Interviewer: An arginine on a target loop meets a tyrosine and a pair of acidic side chains from our binder, a helical miniprotein of 65 residues. The target is UPF0235 protein DK28_0202940, from Eubacteriales.

Its sequence is MLFVREDKNGVIFKVWISFKAKKNQLTGLWADALHIKVAALPVEGKANETCCSFLAQKLGVPKSSVKIISGARSREKLIKITGANQQQILDLLK

The binder starts as DREAERFARMKAVMRRFEVEANRIQDEYRASGDRSPAGLQELVRKLLASYDREDAELERIQAESQ

Predicted starting complex, target first:
Amino acid sequence: MLFVREDKNGVIFKVWISFKAKKNQLTGLWADALHIKVAALPVEGKANETCCSFLAQKLGVPKSSVKIISGARSREKLIKITGANQQQILDLLK
Amino acid sequence: DREAERFARMKAVMRRFEVEANRIQDEYRASGDRSPAGLQELVRKLLASYDREDAELERIQAESQ
């Protein structure tokens, strides 16, 4: 099941990043993480920036509220979004 | 349980390829080469490794259907 949990002011969940996509897209669940294909090269900074921007757009939240709190150099990342809740994240899998 | 076994298999694949990706990145860092050609080679090696990983993960994921 998706790794997702709420805290005092937001939600934390896992993502798994894949590359070689024509556009950014959410494809579902891989293991305990949201599987996201990014249209960015796997160099530090580019993929992370794209991932955060994509999630912000999908959830209708400011980009500044989306943080990578673990896994900045990994394909598996922990994301915290301030001002969002668990149900909003789970709804992405519908 | 088959779902628990599939999860463990996916995590094992992810861990194995993380070691490979770390090695590729460490070699780039150690080379000192920061030219455009050096960066292109890093990207090429990473994408090739990630393609193989994704193929294995997709195969395991398909077994759950």
């Amino acid at each position: 099941m998706l790794f997702v949990r709420e805290d005092k002011n937001g939600v934390i969940f896992k993502v798994w990043i894949s590359f070689k996509a024509k556009k950014n897209q959410l494809t579902g669940l891989w293991a305990d993480a949201l599987h996201i294909k990014v249209a960015a090269l796997p160099v530090e900074g580019k993929a992370n920036e794209t991932c955060c921007s994509f999630l912000a757009q999908k959830l209708g939240v400011p980009k500044s509220s989306v943080k990578i709190i673990s896994g900045a150099r990994s394909r598996e990342k922990l994301i915290k979004i301030t001002g969002a809740n668990q149900q909003q994240i789970l709804d992405l899998l519908k | 349980d088959r779902e628990a076994e599939r999860f463990a298999r996916m995590k094992a694949v992810m861990r194995r390829f993380e070691v490979e990706a770390n090695r590729i990145q460490d070699e780039y860092r150690a080379s000192g080469d920061r030219s455009p050609a050096g960066l292109q080679e890093l990207v090429r090696k990473l994408l090739a490794s990630y393609d193989r990983e994704d193929a294995e993960l997709e195969r395991i994921q398909a077994e759950s259907q």

How are mutations judged?

Designer: Structures and outcomes alike come from computation, with no assay behind them. Each step is compared with the template, the best design so far.

Interviewer: What do E18D and E58D do to the binder?

Designer: Together they are predicted to be severely damaging. On helix 1, Asp18 gains hydrogen bonds to target Ser74 and the Arg75 backbone. On helix 2, the shorter Asp58 loses target Trp30, and other packing disappears too, perhaps outweighing the new bonds.

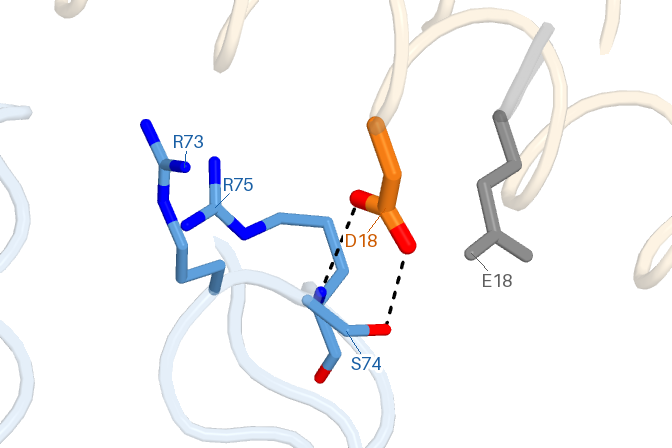
E18D is shown with the old side chain gray, the new one orange, and target Arg73, Ser74 and Arg75 blue. In every panel, a dashed line is a polar contact in that particular model; some don't hold up in repeat predictions, and the text doesn't count them.

Interviewer: And D51N with D54F, on helix 2?

Designer: The prediction is heavily damaging. The original aspartates form salt bridges with target Lys20 and Arg75, and Asp54 hydrogen-bonds to target Ser18. With both charges removed, the binder cannot be placed reliably.

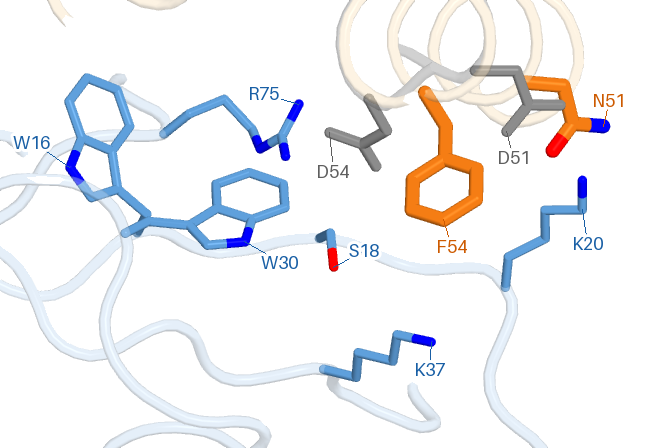
D51N and D54F appear with target Ser18, Lys20, Trp30 and Arg75.

Interviewer: What about E53L with E58D?

Designer: That is also predicted to be very damaging. Binder Glu53 lies against target Trp16 and pairs with Arg75, a charge pairing leucine cannot make. The mutant's placement is too uncertain to describe new contacts.

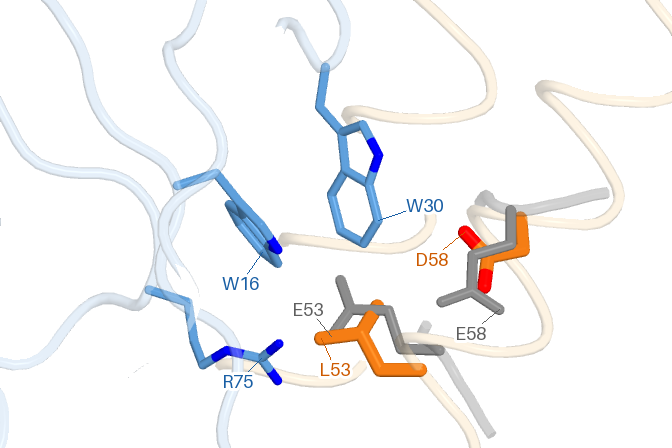
E53L and E58D are drawn with target Trp16, Trp30 and Arg75.

Interviewer: How do L47K and E53Y fare?

Designer: They come out as severely damaging, with no dependable binding arrangement. Lysine puts a charge where Leu47 rests on target Phe19, Lys20 and Pro42, while tyrosine removes an acid facing target Arg75. Either could be responsible.

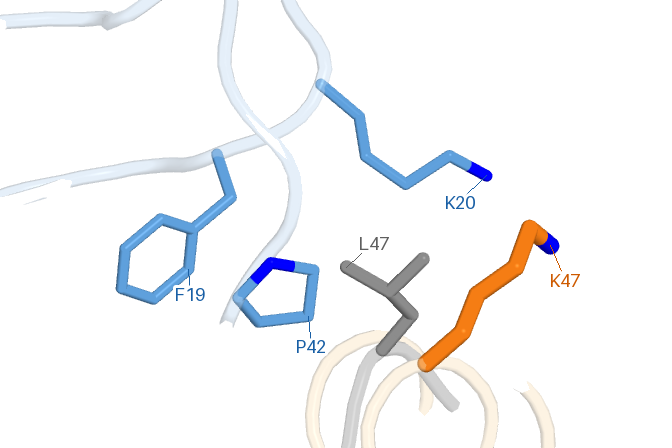
L47K is shown with target Phe19, Lys20 and Pro42.

Interviewer: And E53D with E58V?

Designer: A damaging combination, by prediction. Neither shorter side chain keeps a steady hold on the target, and the binder shifts. Aspartate retains the charge, so reach may matter at position 53.

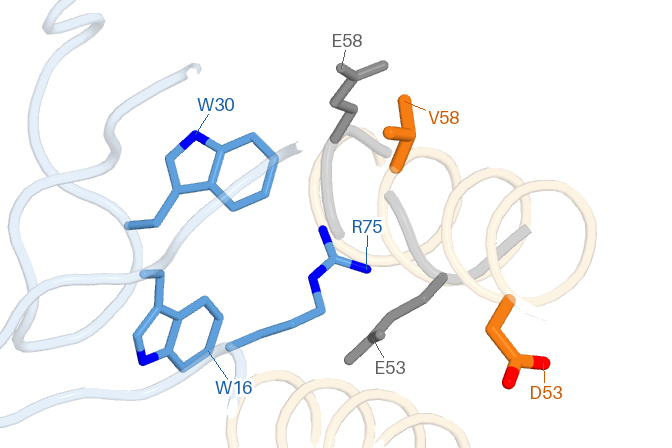
E53D and E58V appear with target Trp16, Trp30 and Arg75.

Interviewer: What does K11M do, on helix 1?

Designer: It is predicted to be damaging. Methionine avoids the like charge of target Lys14, but gives up salt bridges to target Asp32 and Glu76 and only grazes the latter. That acidic patch seems to want a positive partner.

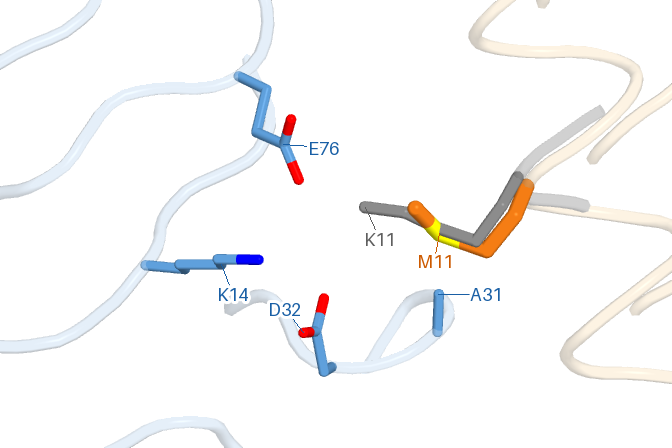
K11M is drawn with target Lys14, Asp32 and Glu76.

Interviewer: And K11L with M14R?

Designer: This step is predicted to be advantageous and becomes the template. Leu11 makes no lasting contact, but Arg14 takes over the bridges to target Asp32 and Glu76 while lying against Trp16, as methionine does. Relocating the charge plausibly helps, though neither mutation is isolated.

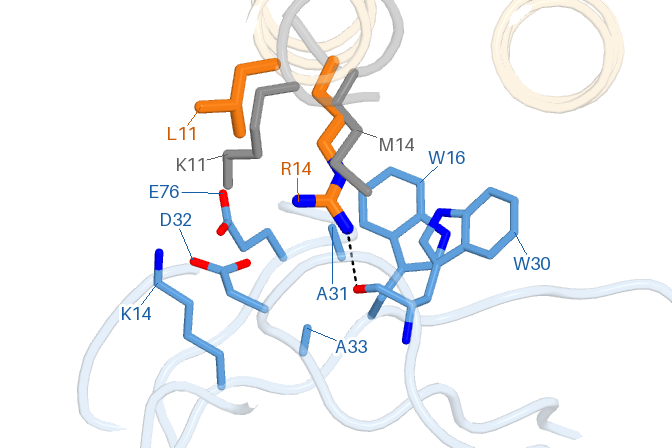
K11L and M14R appear with target Trp16, Asp32 and Glu76.

Interviewer: Further along helix 1, what of Q25F and R29D?

Designer: They are advantageous in the prediction, and both join the template. Phe25 gives up glutamine's hydrogen bond to the backbone of target Arg73 but still leans on that residue. Asp29 turns a like-charge encounter with the same arginine into a salt bridge, a likely contribution.

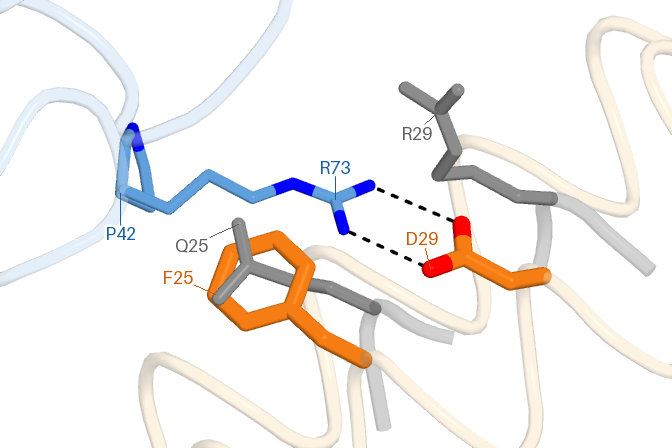
Q25F and R29D are shown with target Pro42 and Arg73.

Interviewer: What happens with F25Y?

Designer: It is predicted to be tolerated, essentially neutral, so Phe25 stays. The ring still meets target Arg73, and a new hydrogen bond to the target's Pro42 backbone brings no evident gain.

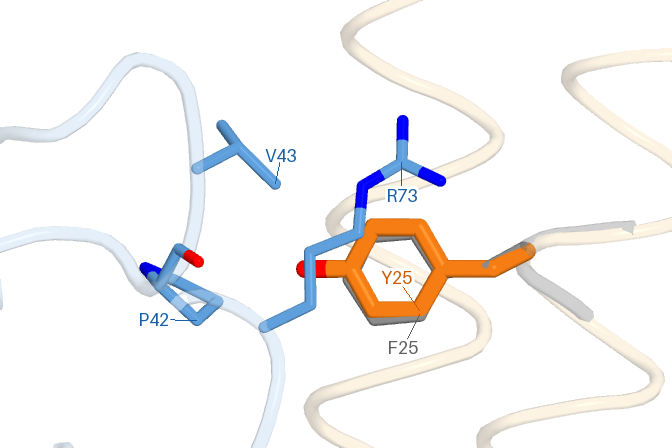
F25Y appears with target Pro42, Val43 and Arg73.

Interviewer: On helix 2, how about L39Y with V43F?

Designer: The pair is modelled as damaging. Phe43 spreads from target Val43 onto Leu41 and Pro42, but Tyr39 loses target Glu44, and binder Leu42 and Leu46 lose their packing. The larger rings may displace their neighbours.

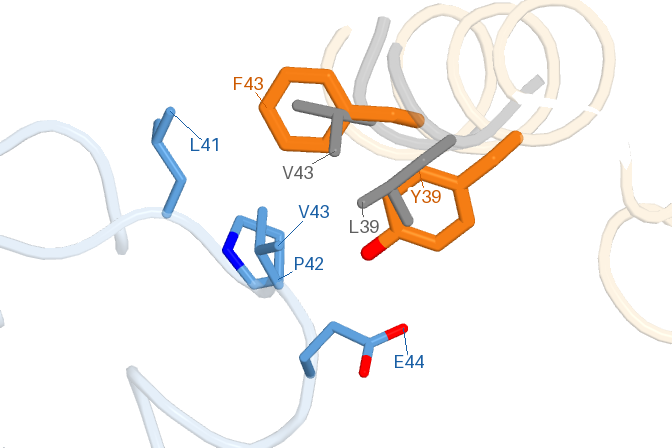
L39Y and V43F are drawn with target Leu41, Pro42, Val43 and Glu44.

Interviewer: And L39Y with Y50W?

Designer: Again the prediction is damaging. Trp50 keeps tyrosine's contacts with target Phe19, Pro42 and Arg75, and both new residues add hydrogen bonds. Yet binder Leu42 and Leu46 again lose their packing, possibly through the shared L39Y.

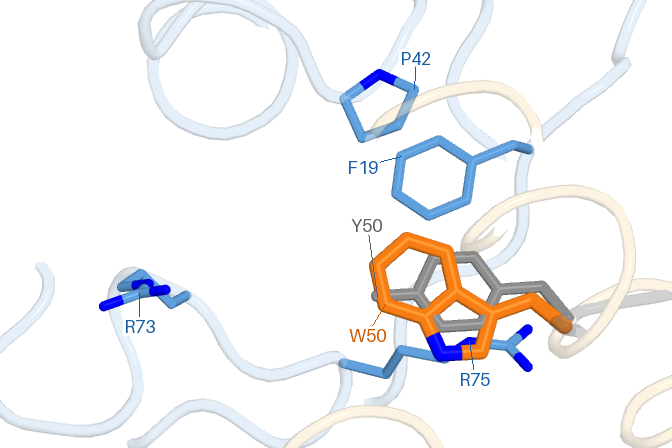
Y50W is shown with target Phe19, Pro42 and Arg75.

Interviewer: What about Y50R alone?

Designer: It is predicted to be severely damaging. Arginine loses target Pro42 and brings a positive charge beside target Arg75, suggesting both poorer packing and repulsion.

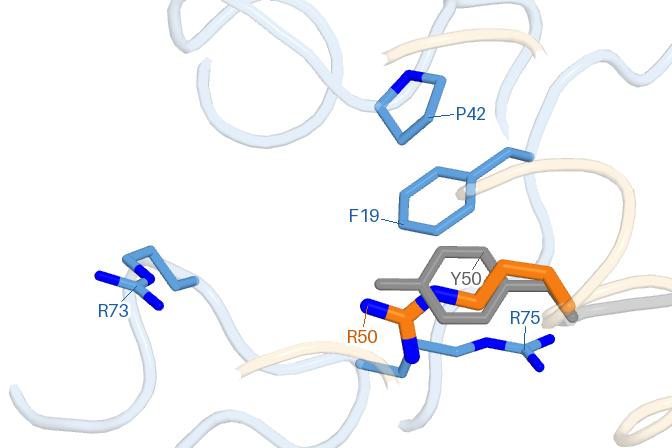
Y50R appears with target Phe19, Pro42 and Arg75.

Interviewer: And M10V with Y50I?

Designer: That step comes out as damaging. Val10, on helix 1, keeps target Trp30 but loses Ala31. Ile50 touches the same residues as tyrosine, yet packing thins elsewhere along helix 2. Smaller side chains may fill these spaces less well.

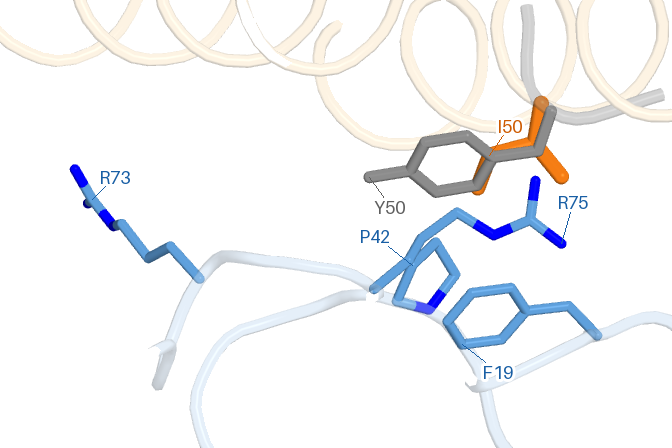
Y50I is drawn with target Phe19, Pro42 and Arg75.

Interviewer: What does R14Y do?

Designer: Its predicted effect is heavily damaging. Tyrosine still lies against target Trp16 and hydrogen-bonds to Ser74, but cannot form the salt bridge to Asp32. With binder Lys11 already gone, the acidic patch presumably lacks a countercharge.

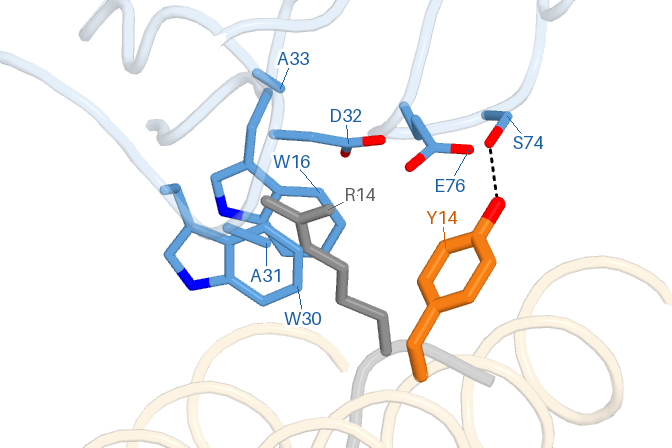
R14Y appears with target Trp16, Asp32, Ser74 and Glu76.

Interviewer: How does E56I fare, on helix 2?

Designer: It is predicted to be advantageous and enters the template. Neither glutamate nor isoleucine steadily touches the target here, so the contacts do not explain the gain.

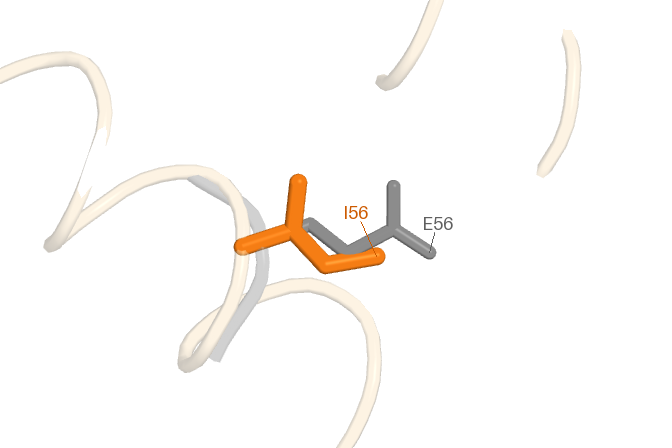
E56I is shown with no target residue near enough to draw.

Interviewer: And E53Q?

Designer: Damaging, according to the prediction. Glutamine keeps target Trp16 but replaces the salt bridge to Arg75 with a hydrogen bond and packing. Since size hardly changes, the charge itself appears to matter.

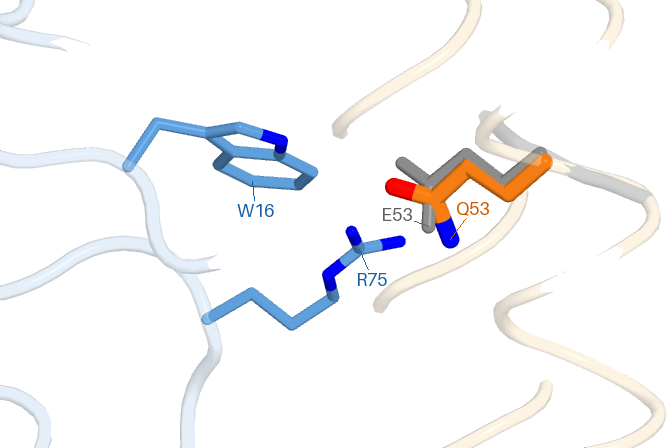
E53Q is drawn with target Trp16 and Arg75.

Interviewer: What about F7L and Q61R, near the binder's ends?

Designer: They are predicted to be damaging. Leu7 keeps target Ala31 but loses Asp32, while Arg61 stays on target Trp30 without glutamine's hydrogen bond to the Leu29 backbone. Either loss could count.

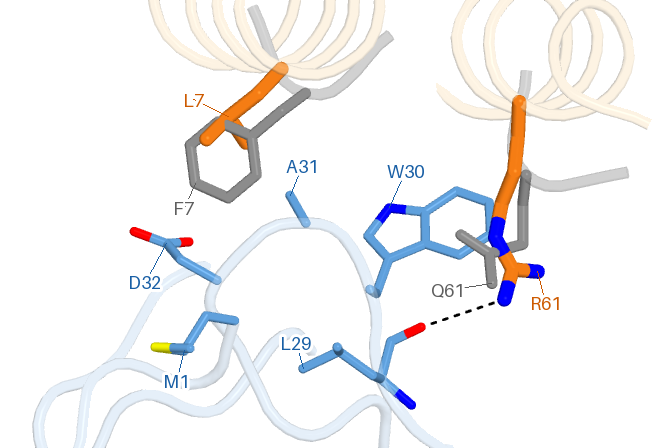
F7L and Q61R appear with target Leu29, Trp30, Ala31 and Asp32.

Interviewer: And R14V with Y50V?

Designer: The computed effect is severely damaging, and the binder's position becomes uncertain. Small valines supply neither the charge facing target Asp32 and Glu76 nor the ring against target Phe19, Pro42 and Arg75.

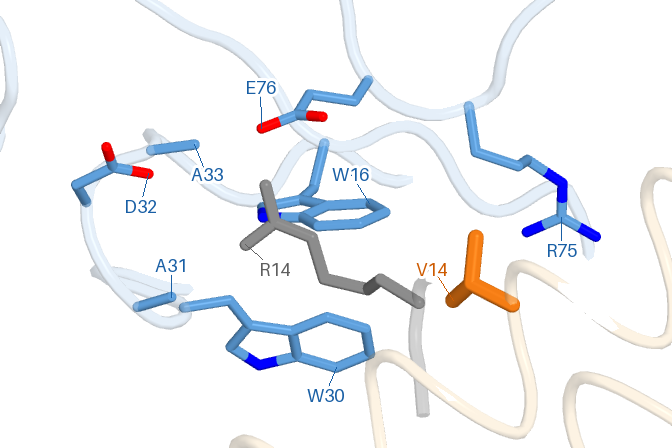
R14V is shown with target Trp16, Asp32 and Glu76.

Interviewer: How do F25T and L47V turn out?

Designer: They are predicted to be very damaging. Thr25 only brushes target Arg73, Val47 no longer reaches target Phe19, and binder Asp51 loses its bridge to target Lys20. Reduced bulk at either position may be the cause.

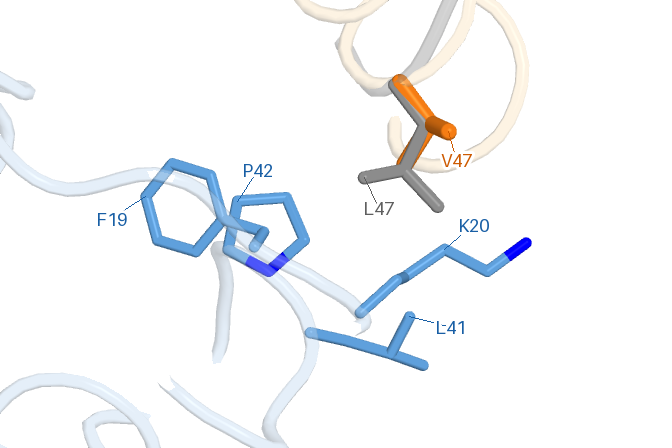
L47V appears with target Phe19, Lys20, Leu41 and Pro42.

Interviewer: Which design is best overall?

Designer: The one carrying K11L, M14R, Q25F, R29D and E56I. It is predicted to be far better than the start, with a confidently modelled interface.

Its sequence is DREAERFARMLAVRRRFEVEANRIFDEYDASGDRSPAGLQELVRKLLASYDREDAILERIQAESQ

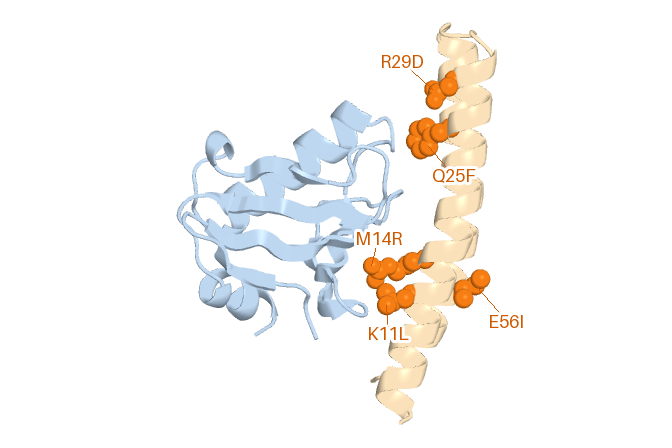
The final complex shows the target in pale blue, the binder in pale orange, and side chains that differ from the start as orange spheres.

Interviewer: So what does this target want from a binder?

Designer: The predictions favor matched charges around closely fitted packing. On the binder, that means arginine at 14 for target Asp32 and Glu76, and glutamate at 53 for target Arg75. Aspartates at 29, 51 and 54 face target Arg73, Lys20 and Arg75 respectively, though their support comes from paired mutations.

For packing, they favor binder Tyr50 and Leu47 against target Phe19 and Pro42, and an aromatic ring at 25 against target Arg73. Binder Phe7, Met10, Leu57, Glu58 and Gln61 cover the target's stretch from Leu29 to Asp32.

They disfavor a positive charge at 50, an unpartnered acidic patch, shortened side chains at the packing positions, and larger rings at 39 and 43 together. Extra hydrogen bonds alone are no sign of a better design here.